The target was a bacterial phosphoribosylglycinamide formyltransferase.

Target sequence: MGLKIGVLASGGGSNLQSILDACGEGRLDGKVLVVISDNPHAFALERACKYGAATVVIELDRGESREAHDEKIVAAMRGYGVDTIAMAGYMLMVTPVLLRAFPGRVLNIHPALLPSFPGLHVQKAAIDHGAKFSGCTVHFVDENMDTGPIIIQAVVPVRDDDTEKTLGARILREEHRIYPQALQYLAEGRLKIVGRRVLLMPQSPGSGALHNPAVSS

Starting minibinder: MNEIRRELAKSILDMYLEGKTIDEGIEDLSVRYDYIDDPEEYREILEKDIKRFFLMFFYALSKEEVEEILDEMKKKHPNIDPEIVKILR

Folding the sequences together gives this model.
């Protein structure tokens, strides 16, 4: 059985769309079951409807703690049978409530080569610093934003004539490639967390058994 | 994070007040914030339901944040359409 994906999104969701496309085209062994947004107007909800995924709006109420809000998200994700959470332009910080409910199963993408340039305006920061390379990072989410174990990165050049726009577009194309790929590795059972590292296991060991003496194929 | 949401909302309002189309700003905004991927759909919303268009970006801002953005925009655009001000307040 493939991944049972729930997506958190606050906006347009281009990374949501790349995940939906990968599922529909068979490149990702999984299905997006629900898209949850804190924004009742998010365009990502319309993408979900077009795909046939459920949509749920869970606004952050005035005075509500982030933990109480995450409890509602956990309940909704579980109600739809989600086993994997992908954050795709989600503007709220997740709490340990969510992370402990889905241990090792919450992913995010960031448009920089973490640990470099966490946070905002990362393409401008890379250009202004004179970086020669930039890219994007898919990682597991831990209790601090942008700091969980890294699954996959894509490196792109920063060209002398780049603007924030041209560099950002180059990075976004790679985001749409590596986020579905990271999820596919997870679906294949190929990701192993060892301390801070994520190791990529072989796609399928032969029989998984050892033979002594060897048998013919 | 309030700063990301505030910057996006301010950018959208500035783009609109400068008379830029969504197409002119879509690539920059979609790259930075993952909010605008399909300019045709956003343009249709703007043309048919301007209140919804702005609420997509202002939904989580406090009244104080909205007033700060309006004050900044009035310095640059002293004749802001009162209907836009009414929508945001």
């Amino acid at each position: 059985m493939g991944l049972k994906i729930g997506v958190l999104a606050s906006g347009g969701g281009s990374n949501l769309q790349s995940i939906l496309d990968a599922c529909g085209e068979g490149r990702l062994d999984g299905k997006v079951l629900v898209v949850i947004s804190d924004n009742p107007h998010a365009f990502a909800l319309e993408r979900a409807c077009k795909y046939g995924a459920a949509t749920v709006v869970i606004e952050l109420d005035r005075g509500e703690s982030r933990e109480a809000h995450d409890e509602k998200i956990v309940a909704a994700m579980r109600g739809y049978g989600v086993d994997t959470i992908a954050m795709a332009g989600y503007m709220l910080m997740v709490t340990p409530v969510l992370l402990r409910a889905f241990p090792g199963r919450v992913l995010n993408i960031h448009p920089a080569l973490l640990p470099s340039f966490p946070g905002l305006h990362v393409q401008k920061a890379a250009i202004d610093h004179g970086a020669k390379f930039s890219g994007c990072t898919v990682h597991f989410v831990d209790e601090n934003m942008d700091t969980g174990p890294i699954i996959i990165q894509a490196v792109v050049p920063v060209r002398d004539d780049d603007t924030e726009k041209t560099l950002g577009a180059r990075i976004l194309r790679e985001e749409h490639r590596i986020y579905p790929q990271a999820l596919q590795y997870l679906a294949e059972g190929r990701l192993k967390i060892v301390g801070r590292r994520v190791l990529l296991m072989p796609q399928s060991p032969g029989s998984g058994a050892l033979h002594n003496p060897a048998v013919s194929s | 994070m309030n700063e990301i949401r505030r910057e996006l909302a301010k950018s959208i309002l500035d783009m609109y007040l400068e008379g830029k189309t969504i197409d002119e700003g879509i690539e920059d905004l979609s790259v930075r914030y993952d909010y605008i991927d399909d300019p045709e759909e956003y343009r249709e919303i703007l043309e048919k339901d301007i209140k919804r268009f702005f609420l997509m970006f202002f939904y989580a801002l406090s009244k104080e944040e909205v007033e700060e953005i309006l004050d900044e925009m009035k310095k640059k655009h002293p004749n802001i359409d009162p209907e836009i001000v009414k929508i945001l307040r």

All structures and binding changes described here were predicted computationally, and none was measured.

## Round 1: E41→V

In the binder's third helix, E41 lay against target F43 and formed a salt bridge with target K50. The prediction was that binding would improve if E41→V were made, and the replacement was carried forward. Valine kept the F43 contact without the bridge, suggesting that a nonpolar neighbor suited the aromatic ring, although contacts also shifted elsewhere.

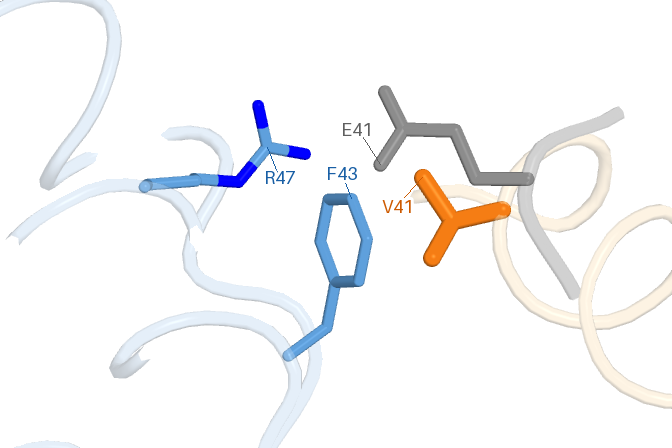
E41→V beside target F43 and R47, with the old binder laid onto the new pose, the old side chain gray, the new one orange and target residues blue. Here and below, any dashes link polar atoms that lie close in one sampled model; a bond that most other predictions lack is treated as absent in the text.

## Round 2: V31→M and D34→S

In the binder's loop, V31 touched target K124 and E164 and made a backbone hydrogen bond to H121, while D34 rested on target P111. With V31→M and D34→S, the variant was predicted to be a far weaker binder than the best design so far and was dropped. It could not be placed reliably on the target, leaving the cause unclear.

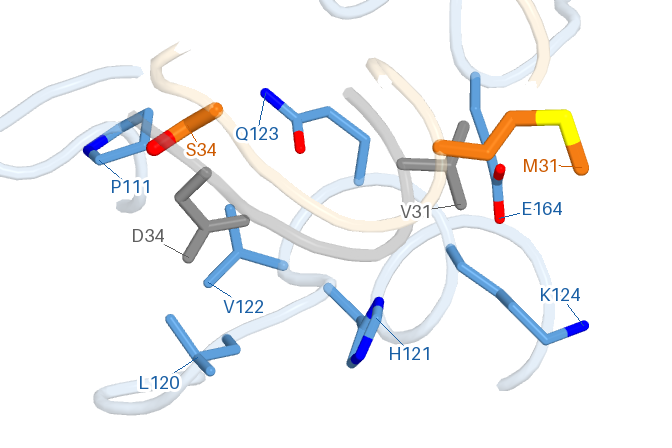
V31→M and D34→S with target P111, H121, K124 and E164.

## Round 3: V31→G and Y33→R

V31→G removed the loop side chain beside target K124 and E164, while Y33→R changed a residue with no consistent target partner. Predicted affinity stood about level with that of the best design so far, and neither replacement was kept. Both new residues only grazed the target, but binder E27 and S30 gained hydrogen bonds to target T163 and E164, perhaps offsetting the lost packing.

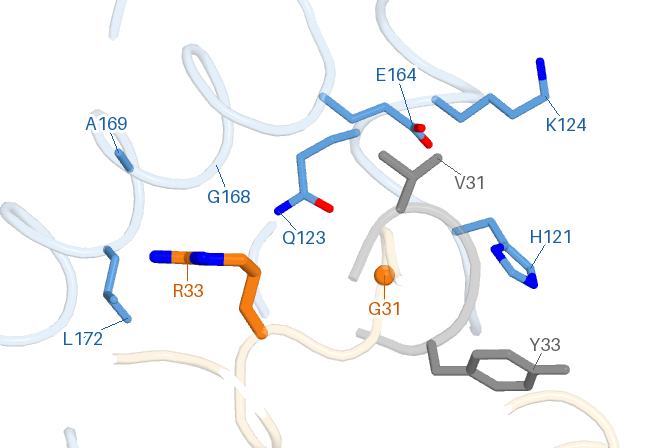
V31→G and Y33→R near target H121, Q123, E164 and L172.

## Round 4: Y59→Q

Y59, in the binder's fourth helix, hydrogen-bonded to target D38 and lay across D38, N39 and P40. Incorporating Y59→Q was expected to reduce affinity sharply, so tyrosine stayed. No dependable bound arrangement emerged. Glutamine can form hydrogen bonds, but probably lacked the reach and broad surface of the ring.

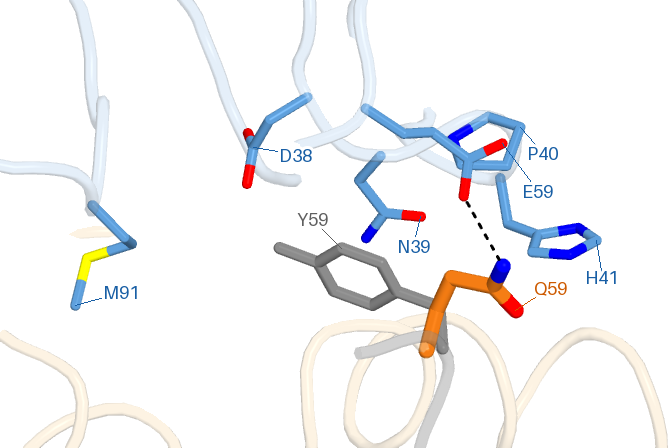
Y59→Q with target D38, N39, P40 and H41.

## Round 5: M56→A

In the same helix, M56 leaned on target H41 and hydrogen-bonded through its backbone to target N39. Binding was predicted to suffer if M56→A were made, and methionine was retained. Alanine preserved the backbone bond but lost the H41 contact, apparently being too short to reach the histidine.

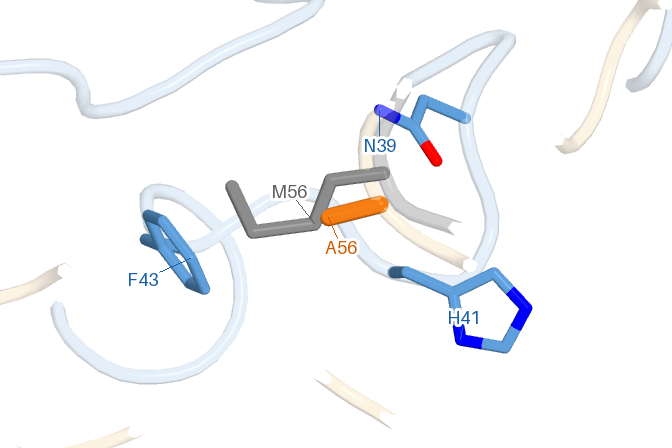
M56→A beside target N39, H41 and F43.

## Round 6: I45→R and L55→M

I45→R changed a third-helix contact with target F43, and L55→M a fourth-helix contact with target H41. The variant was modelled as a weaker binder than the best design so far and was set aside. Both contacts survived, and R45 added a salt bridge to target E46. A charge beside the F43 ring may have cost more than the bridge returned, but the two replacements were not tested separately.

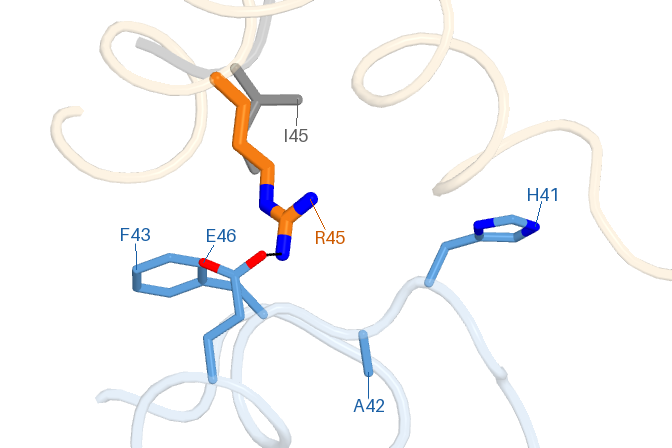
I45→R near target F43 and E46.

## Round 7: D34→K and D37→P

D34→K and D37→P removed two acids from the binder's loop. D34 had touched target P111, while D37 had hydrogen-bonded to target S14 and touched L172. Computed affinity stood far below that of the best design so far, and the pair was discarded. With no trustworthy complex to inspect, either the charge reversal or proline's rigidity and inability to donate a hydrogen bond could have been responsible.

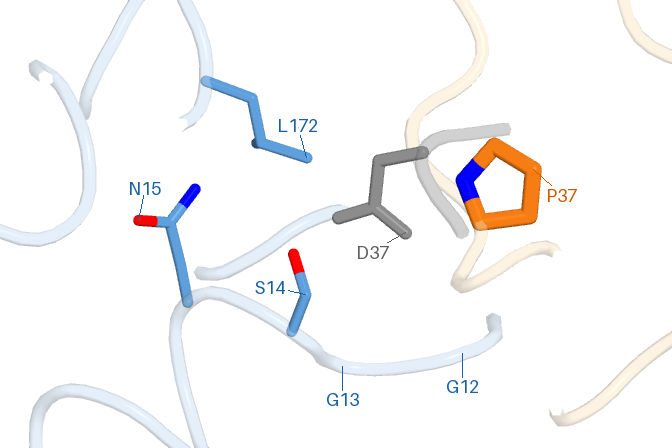
D37→P near target G12, S14 and L172, with the variant laid onto the earlier design's pose.

## Round 8: M56→Y and Y59→L

In the fourth helix, M56 met target N39 and H41, and Y59 covered target D38 through P40. Incorporating M56→Y and Y59→L was predicted to reduce affinity greatly, and neither was adopted. The binder's placement became uncertain. Leucine lacked the hydroxyl needed to bond to target D38, and a ring at position 56 may have fitted poorly.

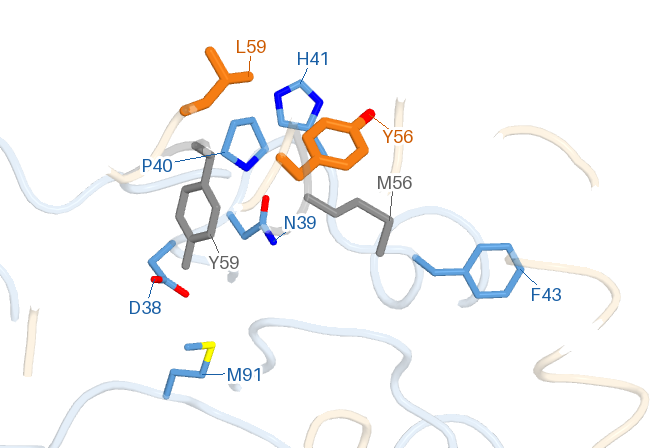
M56→Y and Y59→L near target D38, N39, P40 and H41, with the variant superimposed on the earlier design's pose.

## Round 9: L29→G and R32→A

Loop residue L29 had no lasting target contact, whereas R32 met target H121 through packing and a backbone hydrogen bond. Binding was expected to strengthen if L29→G and R32→A were made, and both were carried forward. A32 still lay against H121, and G29 brushed target E164. Binder D23 gained a salt bridge to target K165, which binder I26 now touched as well. The smaller residues may together have let the loop and second helix settle differently.

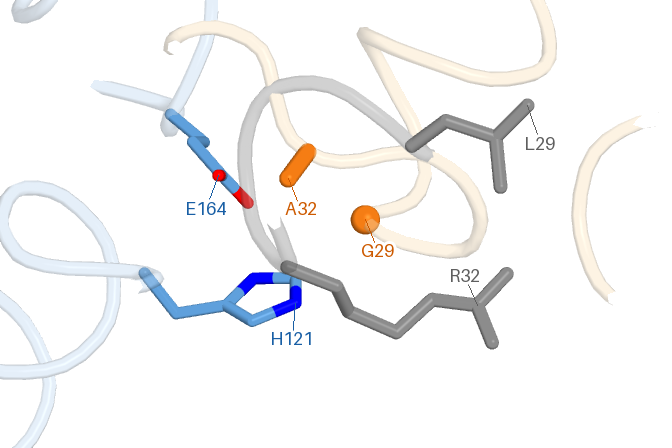
L29→G and R32→A with target H121 and E164.

## Round 10: D37→A and V41→W

D37→A removed the loop carboxylate bonded to target S14, while V41→W enlarged a third-helix residue resting on target F43. The variant was a weaker predicted binder than the best design so far and went no further. A37 touched target L172, and W41 remained on F43. The missing hydrogen bond was a plausible cause, as was the bulk of tryptophan.

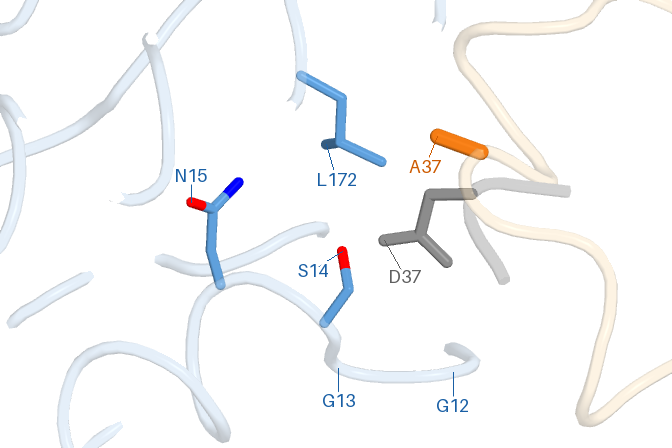
D37→A near target S14 and L172.

## Round 11: Y35→F and R52→Y

Loop residue Y35 sat against target M91 and L120. R52, in the fourth helix, bonded to the backbone of target H41 and formed a salt bridge with target E46. After Y35→F and R52→Y, modelled affinity stood far below that of the best design so far, and both were dropped. F35 kept its two partners, and Y52 hydrogen-bonded to H41 and E46. Loss of the charge pair seemed the likelier cause, though it was not isolated.

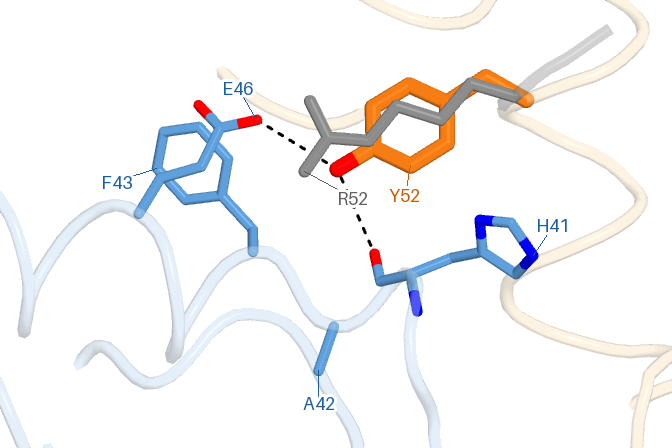
R52→Y beside target H41 and E46.

## Round 12: Y59→K

Binder Y59 still hydrogen-bonded to target D38 and lay over D38 and N39. Incorporating Y59→K was predicted to cut affinity steeply, and it was not kept. Lysine touched target P40 and H41 instead, forming no salt bridge with D38. A new bridge from binder E64 to target R62 apparently could not make up for the lost ring and hydroxyl.

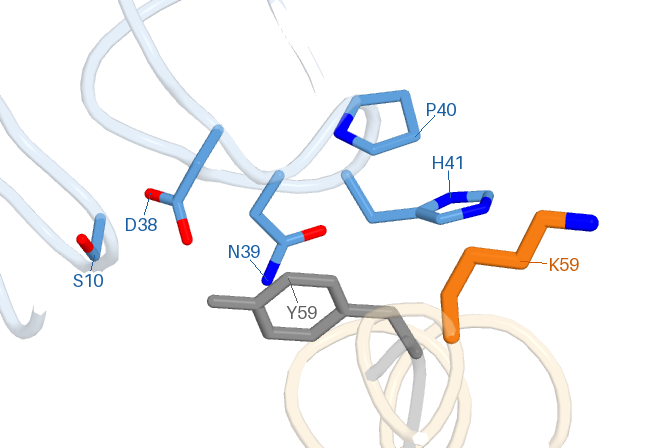
Y59→K with target D38, N39, P40 and H41.

## Round 13: M56→Y

M56→Y alone replaced the fourth-helix methionine that met target N39 and H41. According to the prediction, binding would be severely compromised if it were made, so M56 remained. Tyrosine kept those contacts and added target G11 and A42, but binder R52 lost its bond to the H41 backbone. The larger ring may have disturbed its neighbors' fit even as it touched more of the target.

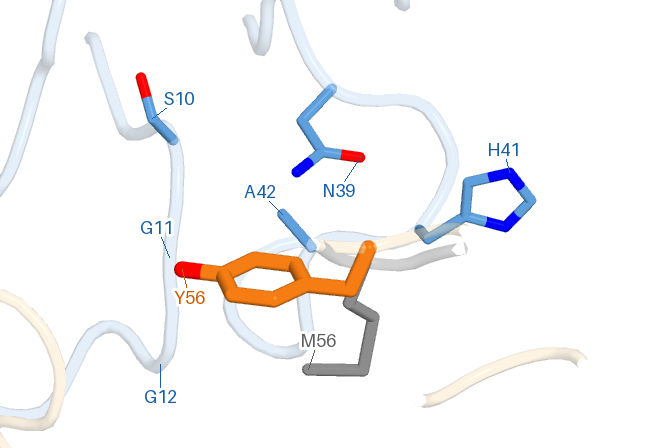
M56→Y among target G11, N39, H41 and A42.

## Round 14: R52→N and L55→N

R52→N and L55→N altered two fourth-helix partners of target H41, the first also paired with target E46. The variant was computed to be a weaker binder than the best design so far and was discarded. Both asparagines contacted H41, but the E46 salt bridge vanished. This again suggested a role for arginine's charge and reach, although losing the nonpolar leucine may have contributed.

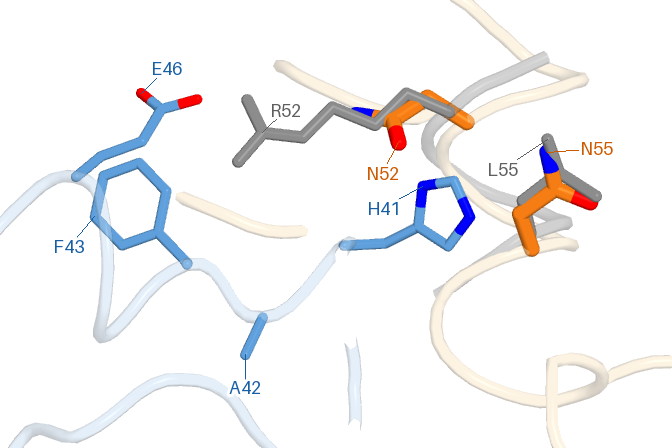
R52→N and L55→N near target H41 and E46.

## Round 15: L8→M and Y33→N

L8, in the first helix, only skimmed target M91, and loop residue Y33 rested on target G168. After L8→M and Y33→N, expected affinity stood roughly level with that of the best design so far, which was retained. M8 found no stable partner, while the N33 backbone bonded to target E164. Gains and losses may have balanced, as binder D34 gained packing against target H121 and binder Y35 left target M91 and L120.

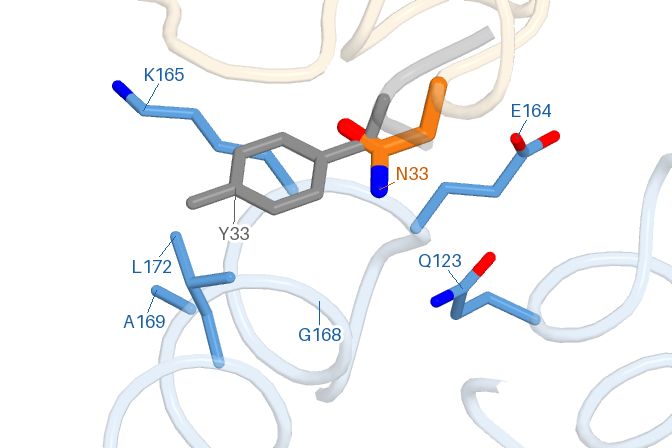
Y33→N near target E164, K165 and G168.

## Round 16: D34→T and V41→I

Loop residue D34 hydrogen-bonded to the backbone of target H121, and V41 in the third helix touched target F43. Incorporating D34→T and V41→I was predicted to boost affinity, and both were kept. T34 lay against target P111 and bonded to target Q123, while I41 stayed on F43. Threonine's methyl and hydroxyl may have suited that mixed surface, and isoleucine may have covered the ring more fully, but neither could be credited alone.

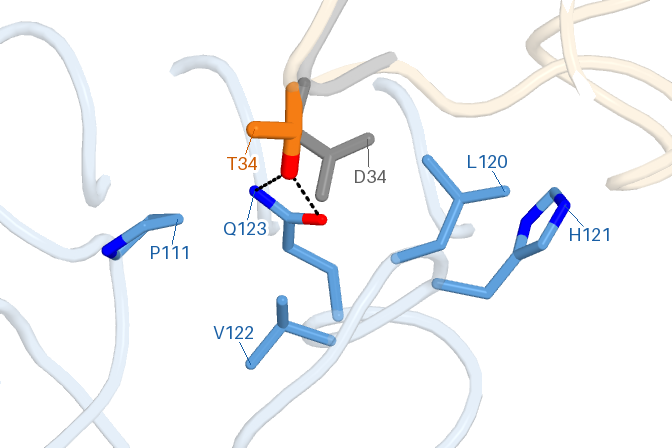
D34→T beside target P111, H121 and Q123.

## What the predictions favored

The best design overall came from round 16. It differed from the start by L29→G, R32→A, D34→T and E41→I, and was predicted to bind far more strongly, with a confidently modelled interface.

Final sequence: MNEIRRELAKSILDMYLEGKTIDEGIEDGSVAYTYIDDPEIYREILEKDIKRFFLMFFYALSKEEVEEILDEMKKKHPNIDPEIVKILR

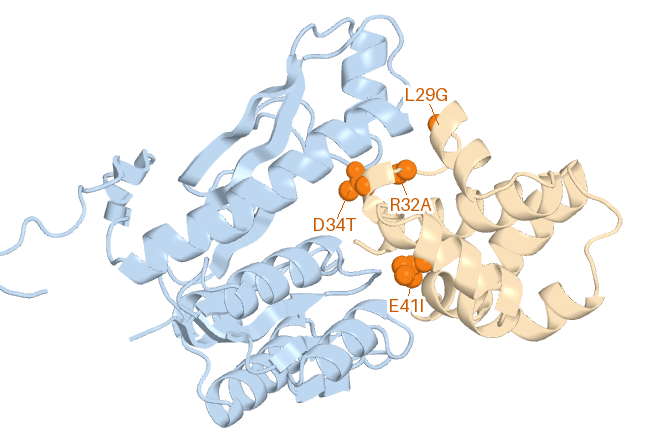
The whole final complex, with the target pale blue, the binder pale orange and side chains that differ from the start as orange spheres.

The clearest preferences lay in the binder's fourth helix. The predictions favored tyrosine at 59, offering a ring and hydroxyl to target D38 and N39, and flexible methionine at 56 against target H41. Paired replacements also pointed to arginine at 52, opposite target E46. In the third helix, target F43 was best served by a branched nonpolar residue at 41. In the loop, where all evidence came from pairs, the favored design had small residues at 29 and 32, threonine at 34, and aspartate at 37 bonded to target S14.

The predictions argued against giving up Y59 and against either alanine or a bulky ring at 56. Less certainly, they disfavored removing the charge at 52 or adding one at 45. An extra contact or salt bridge was not in itself a sign of stronger predicted binding.